A tyrosine on a surface loop is the landmark of this site on a phosphoesterase from Clostridia. Nearby loops carry histidines, a phenylalanine and an arginine, while a helix contributes a lysine and another tyrosine.

Target sequence: MIKIGILSDSHGKDENIRKFVCEIEKKNIDLIFHLGDLKSDCEIIKKYTNKKIYSVLGNCDYMSSGNMDLLLNIEGIKFFLTHGHKYGVKYSLNNIYYKAKELNADVVLFGHTHSPFIIKEKDLEIINPGSLSFPRGKLGKSYAVITVNGNAFESFLYEI

The starting design, an 87-residue minibinder: SKEKDRMLKKFEKSFVAMVKDGAPLTELLDFAEDMVKYVLNDVDEKVVEKVAAEAKKLVREMKKNKEDPKDAFAKVKKKIKKALANQ

Here is the predicted structure of the unmutated complex.
Amino acid sequence: MIKIGILSDSHGKDENIRKFVCEIEKKNIDLIFHLGDLKSDCEIIKKYTNKKIYSVLGNCDYMSSGNMDLLLNIEGIKFFLTHGHKYGVKYSLNNIYYKAKELNADVVLFGHTHSPFIIKEKDLEIINPGSLSFPRGKLGKSYAVITVNGNAFESFLYEI
Amino acid sequence: SKEKDRMLKKFEKSFVAMVKDGAPLTELLDFAEDMVKYVLNDVDEKVVEKVAAEAKKLVREMKKNKEDPKDAFAKVKKKIKKALANQ
């Protein structure tokens, strides 16, 4: 069983990142996904934990080096990581949905909108962890957790 | 503060590069909004949203008038610095 902690849009708030790391240590998280804005906040995460971090560039990371998108296979589950800004996620999920289907992803993870949700559309789960710092949903400041066990996975949203 | 001035210099370079590279207006507006939220991360949310809206307006005006992106960013920076001074 592999547990994945997922955050986005942390916007340099050290105290919220510290709370996130405290939460994932309590939950025995194995891996961290940071979905951008800013990728440089991964350096803040590293001050508090040695867990492996996969990251993508947000819209405010324009001149930074790194991956705009990642496709990861974790125990047979394909994760498509993106900040989502290049796919117009503030206006529609259509482009990100079709890109995820093109990639044969099982899960697409995106940020940018600061609105947390989990939606299943056919064979694709679409997840936004919300913003660790500037929430726009009713959940407040949020993150997500995915547990992978064999070829199965389960997804959760948490408030910090 | 020196940290926020450093942030703004980095974001100016990114914004100018985005415009030079032909980024669509929607990407420029998203950048402006999120950059404001990042720099004003310690300011009241209602003030931040107002400054973000003003920044997006200035970016739209830049595109309409074919303004130099450095000049447009300078106007956005002025709004940000005013918000920091008034907290």

All structures and binding outcomes here are computed, and none has been measured. At the start, the binder's first helix lies against target Tyr62, the landmark, and Met63. Its second helix runs from target Tyr91 and Lys90 toward His11 and Phe134. Each design is made from, and compared with, the best so far, called the parent.

The first design combines Lys10Thr, Asp21Trp and Glu27Trp, and its predicted affinity is lower. In the parent, binder Asp21 hydrogen bonds to target Tyr62, while the other two positions contribute little contact. Losing that bond or accommodating two bulky rings may be costly, but the variant cannot be placed reliably on the target.

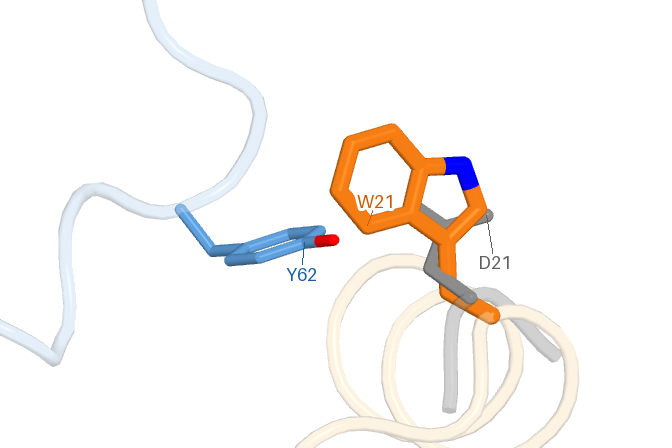
Asp21Trp is laid onto the parent's pose beside target Tyr62, with the old side chain gray, the new one orange and target residues blue. Dashes in these pictures mark polar contacts in a single prediction; the text counts only contacts that most of the models share.

Asp30Gln, alone, gives a poorer predicted binder. From the second helix, the aspartate forms a salt bridge with target Lys90 and a hydrogen bond with target His112. Glutamine is longer and uncharged, so it probably cannot serve both partners, though its own contacts remain uncertain.

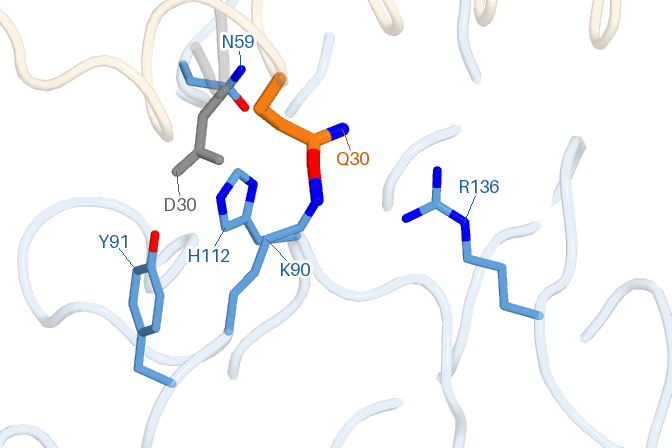
Asp30Gln is shown with target Asn59, Lys90, Tyr91, His112 and Arg136.

With Ala23Glu and Lys37Met, computed binding goes up. Binder Lys37 sits near the like charge of target Arg136, whereas methionine is neutral and nestles against target His11, His114 and Phe134. In the binder's loop, Glu23 reaches target Tyr62, where alanine has no lasting contact. Either swap could explain the gain, and both pass into the new parent.

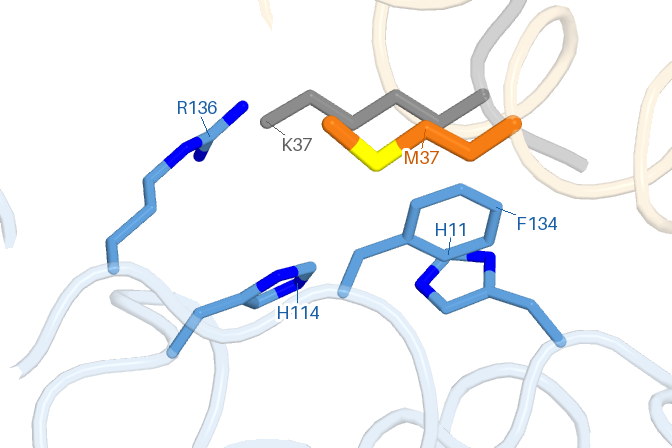
Lys37Met is shown with target His11, His114, Phe134 and Arg136.

Asp30His with Asp34Asn is predicted to bind far more weakly. Binder Asp34 hydrogen bonds to target Asn59 but lies close to the negative target Asp37, so removing its charge looks reasonable. However, the accompanying swap removes the acid that pairs with target Lys90. No dependable structure emerges, and the effect of Asp34Asn alone stays unknown.

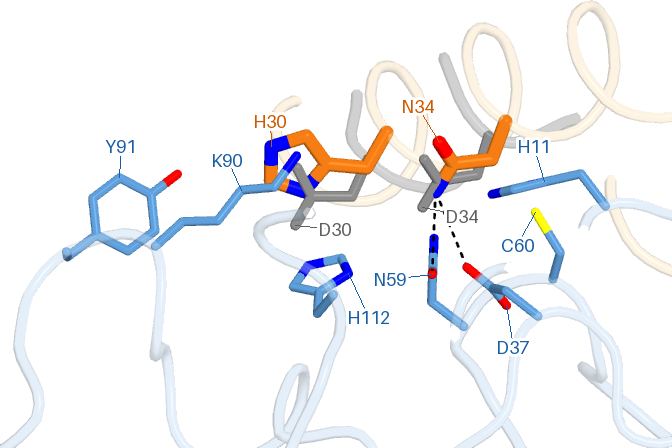
Asp30His and Asp34Asn appear among target His11, Asp37, Asn59, Lys90 and His112.

Ala17Asp, Asp30Glu and Met37Lys together come out far behind in the prediction. The new arrangement is uncertain, but the parent suggests several liabilities. A charge replaces the alanine resting on target Tyr62 and Met63, the acid facing target Lys90 grows longer, and lysine returns near target Arg136.

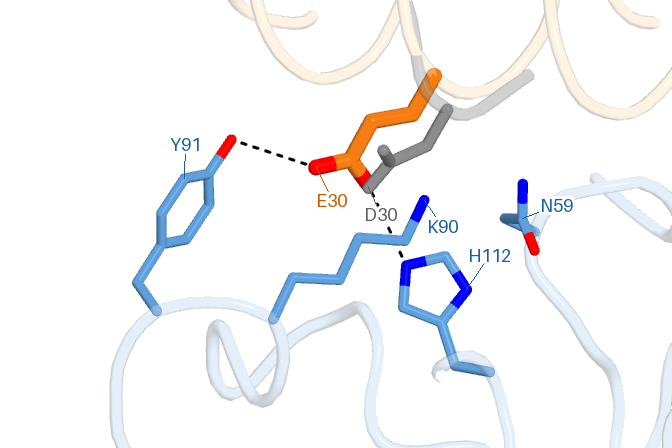
Asp30Glu is drawn with target Asn59, Lys90, Tyr91 and His112.

Glu23Gln leaves predicted affinity about the same. Both side chains lean on target Tyr62, which suggests that this loop contact does not need a negative charge. The parent keeps Glu23.

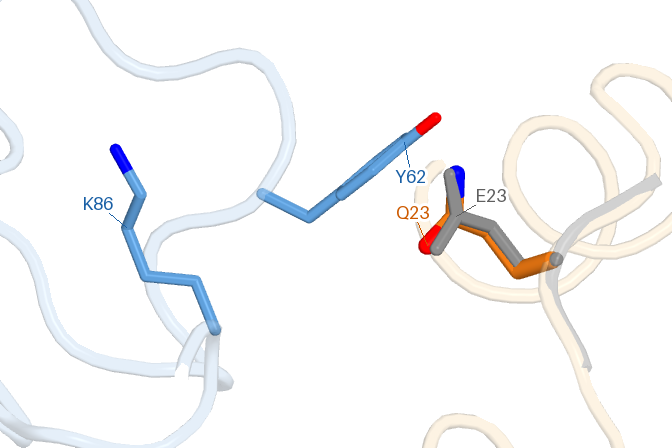
Glu23Gln is shown beside target Tyr62 and Lys86.

Pairing Glu23Tyr with Met37Trp sends computed binding sharply down. The binder's flexible Met37 fits among the rings of target His11, His114 and Phe134, where tryptophan may be too large. With no trustworthy pose, the new tyrosine near target Tyr62 could equally be responsible.

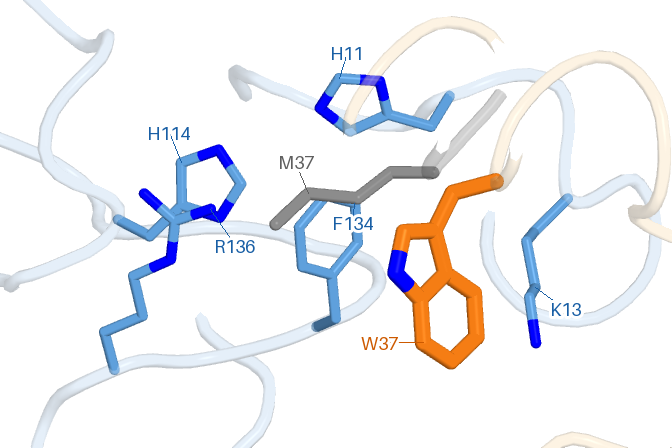
Met37Trp appears with target His11, Lys13, His114, Phe134 and Arg136.

The design carrying Met18Ile, Phe31Tyr and Val48Ala is a poorer predicted binder. In the parent, these residues make nonpolar contacts with target Tyr62, Cys60 and Phe134, respectively. Branching, an added hydroxyl or a shorter side chain could each disturb the fit, but the modelled complex is too uncertain to say which does.

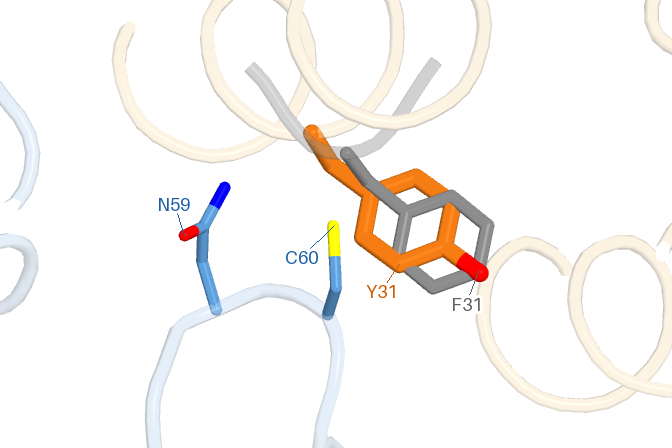
Phe31Tyr is drawn beside target Asn59 and Cys60.

Predicted affinity is much lower with Phe31Gly, Glu33Gln and Leu40Val. Glycine removes the ring covering target Cys60 and tends to destabilize helices, while glutamine gives up the charge that pairs with target Arg136. Binder Leu40 has no regular target partner. The variant has no reliable placement, so these explanations rest on the parent's contacts.

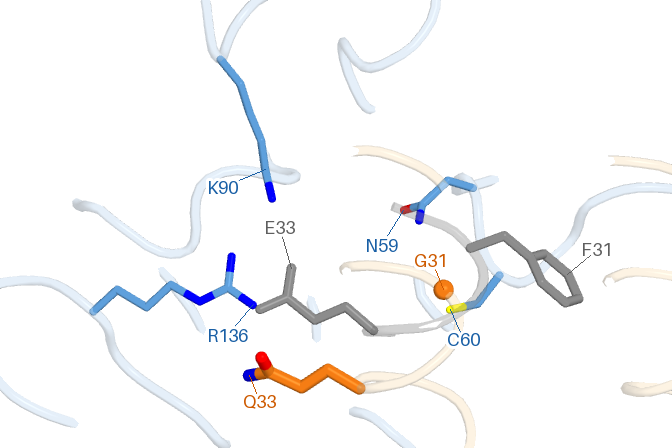
Phe31Gly and Glu33Gln are shown with target Asn59, Cys60, Lys90 and Arg136.

Glu12Gly, Thr26Phe and Glu49Asp come out ahead in the prediction. Binder position 26 touches target Tyr91 before and after, but phenylalanine plausibly offers that ring a broader surface. On the third helix, Asp49 gains a salt bridge to target Arg136, while binder position 12 stays out of contact. Elsewhere, binder Glu23 adds a hydrogen bond to target Tyr62, and binder Asn41 settles against target Phe134. The credit cannot be divided, and all three swaps are carried forward.

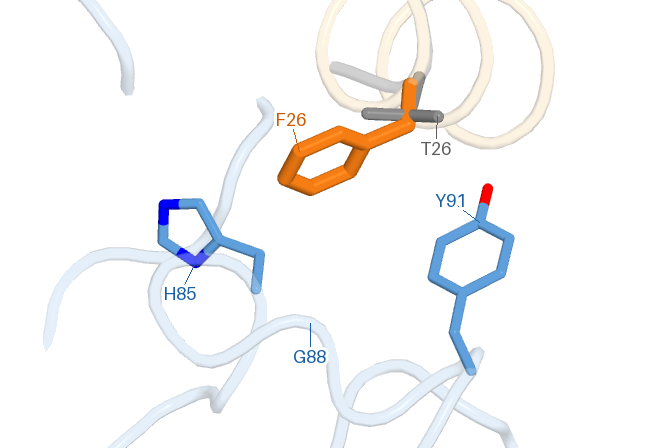
Thr26Phe appears with target His85, Gly88 and Tyr91.

Lys10Arg plus Asp30Tyr is predicted to bind more weakly. Either residue at binder position 10 only grazes target Ser64. The new tyrosine lies against target Lys90 and His112 and hydrogen bonds to target Tyr91, but the aspartate's salt bridge and its hydrogen bond to His112 are gone. Binder Glu33 also loses its bridge to Lys90, among other losses. Added surface seems a poor substitute for well-placed charge here.

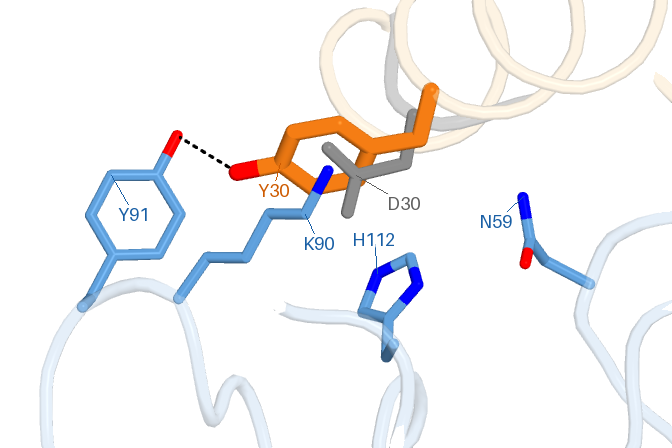
Asp30Tyr is drawn with target Asn59, Lys90, Tyr91 and His112.

Computed binding goes down with Asp21Val and Asp49Ile. Valine cannot hydrogen bond to target Tyr62 and hardly reaches it, and isoleucine gives up the salt bridge to target Arg136. Both swaps remove a polar interaction without supplying much nonpolar contact, which probably accounts for the decline.

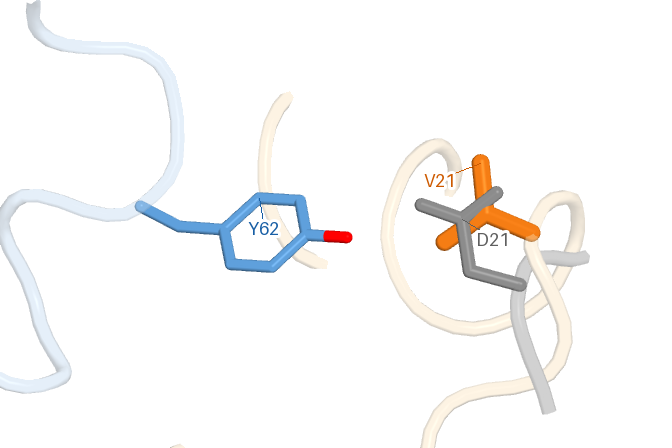
Asp21Val is shown beside target Tyr62.

The single swap Glu33Asn makes a far poorer predicted binder. In the parent, this second-helix glutamate bridges to both Lys90 and Arg136 of the target. Asparagine is shorter and neutral, so lost reach, lost charge or both may matter. The prediction settles on no convincing pose for it.

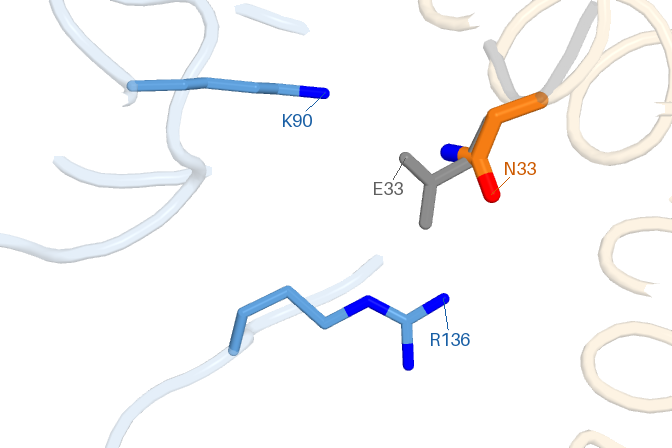
Glu33Asn appears with target Lys90 and Arg136.

With Tyr38Ser alone, the design is predicted to bind far more tightly. The tyrosine, late in the second helix, rests against target His11, Gly12 and Leu38, whereas serine hydrogen bonds to His11. A small polar side chain may let the helix sit more comfortably against this target loop. The gain comes even though binder Asp30 loses a backbone hydrogen bond with target Asn59, and Ser38 joins the parent.

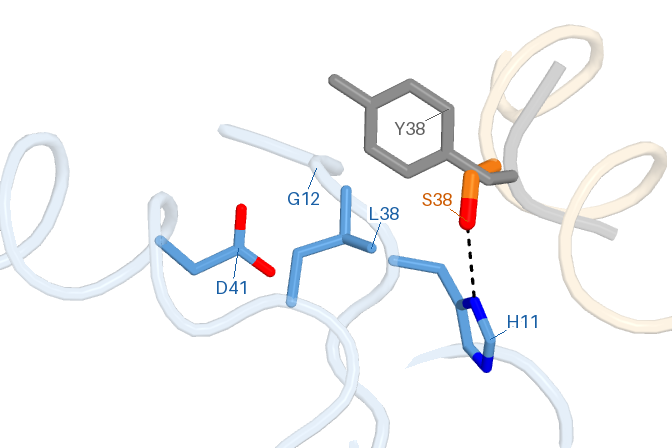
Tyr38Ser is drawn with target His11, Gly12, Leu38 and Asp41.

Ser14Ile and Met18Leu lower the predicted affinity. Binder position 14 shifts its contact from target Met63 to Tyr62, and position 18 stays on that same tyrosine. Meanwhile, binder Glu23 loses both its hydrogen bond and its packing there. The branched side chains may rearrange the space around the ring at the loop's expense.

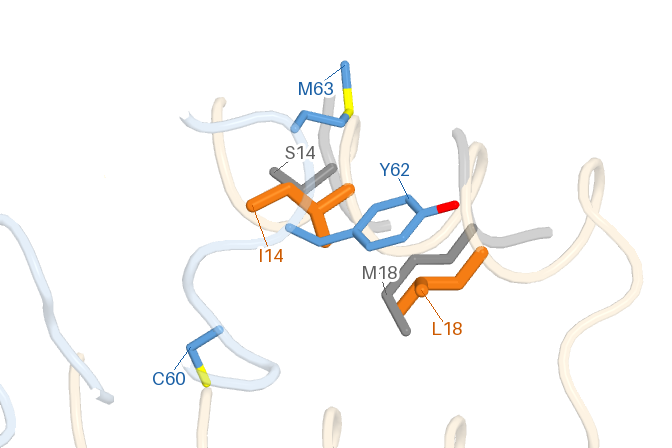
Ser14Ile and Met18Leu are shown with target Cys60, Tyr62 and Met63.

Combining Asp30Glu, Phe31Ile and Ser38Met puts the design far behind in the prediction. Glutamate keeps the hydrogen bond to target His112, but the salt bridge with target Lys90 passes to binder Asp34, which loses its hold on target His11. Isoleucine gives up the contact with target Cys60, and methionine touches His11 without serine's hydrogen bond. No swap is isolated, but preserving a charge evidently need not preserve its pairing.

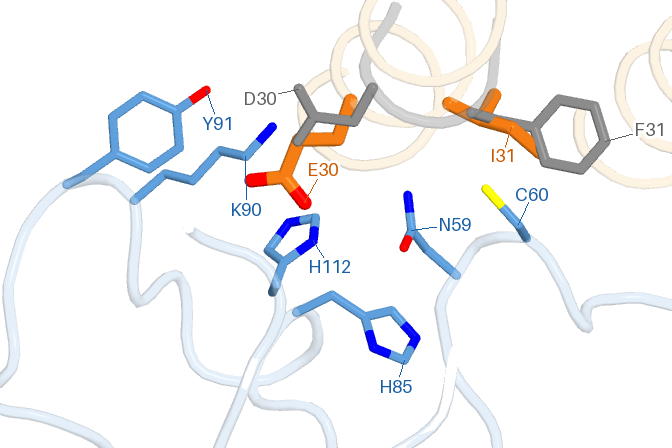
Asp30Glu and Phe31Ile appear among target Asn59, Cys60, Lys90 and His112.

Glu27Tyr, Phe31Val and Glu33Asp bring computed binding down steeply. The tyrosine gains contacts with target Asn59, Tyr62 and His85, and the aspartate forms a salt bridge with target Arg136, which the parent's Glu33 now only brushes. Against that, valine meets target Asn59 instead of Cys60, and binder Met37 leaves target His11. Losing the phenylalanine ring may matter, but the contacts do not explain so large a drop.

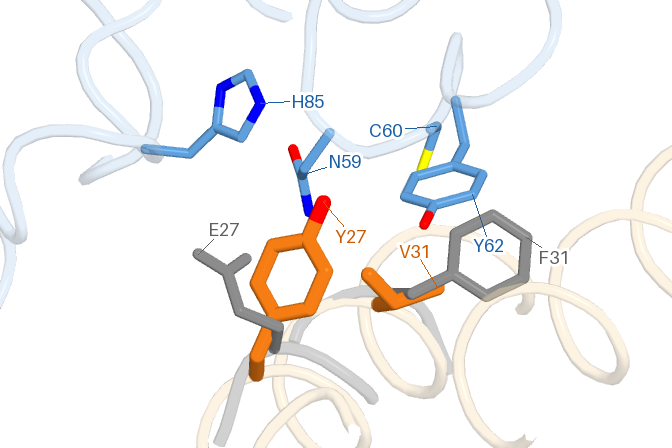
Glu27Tyr and Phe31Val are drawn with target Asn59, Cys60, Tyr62 and His85.

The best design overall is the parent that emerges from Tyr38Ser: SKEKDRMLKKFGKSFVAMVKDGEPLFELLDFAEDMVMSVLNDVDEKVVDKVAAEAKKLVREMKKNKEDPKDAFAKVKKKIKKALANQ

It carries Glu12Gly, Ala23Glu, Thr26Phe, Lys37Met, Tyr38Ser and Glu49Asp. Its interface is modelled with confidence, and its predicted affinity is far higher than that of the starting design.

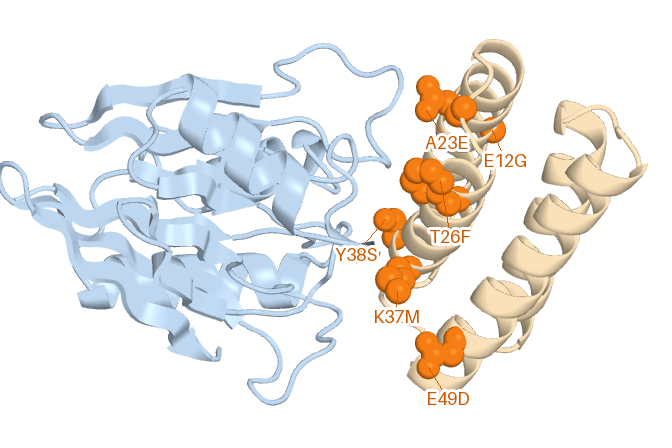
The final complex has the target in pale blue and the binder in pale orange, with side chains that differ from the start as orange spheres.

Against this target, the predictions favor a second helix with a short acid at position 30, where aspartate engages target Lys90 and His112. Every design that replaces it falls behind, as does every design that replaces Phe31 over target Cys60, although Phe31 is never changed alone. Glutamate is preferred at 33, near the target's positive charges. By target His11, the clearest preference is for small, hydrogen-bonding serine at binder position 38. Combined swaps also support flexible, neutral methionine at 37 and an aromatic ring at 26 against target Tyr91.

Around target Tyr62, the predictions favor keeping the binder's small Ser14 and Ala17, its Met18 and its hydrogen-bonding Asp21, with either glutamate or glutamine at 23. They argue against a positive charge near target Arg136, large rings at binder positions 37 and 38, and trading well-placed polar bonds for nonpolar bulk.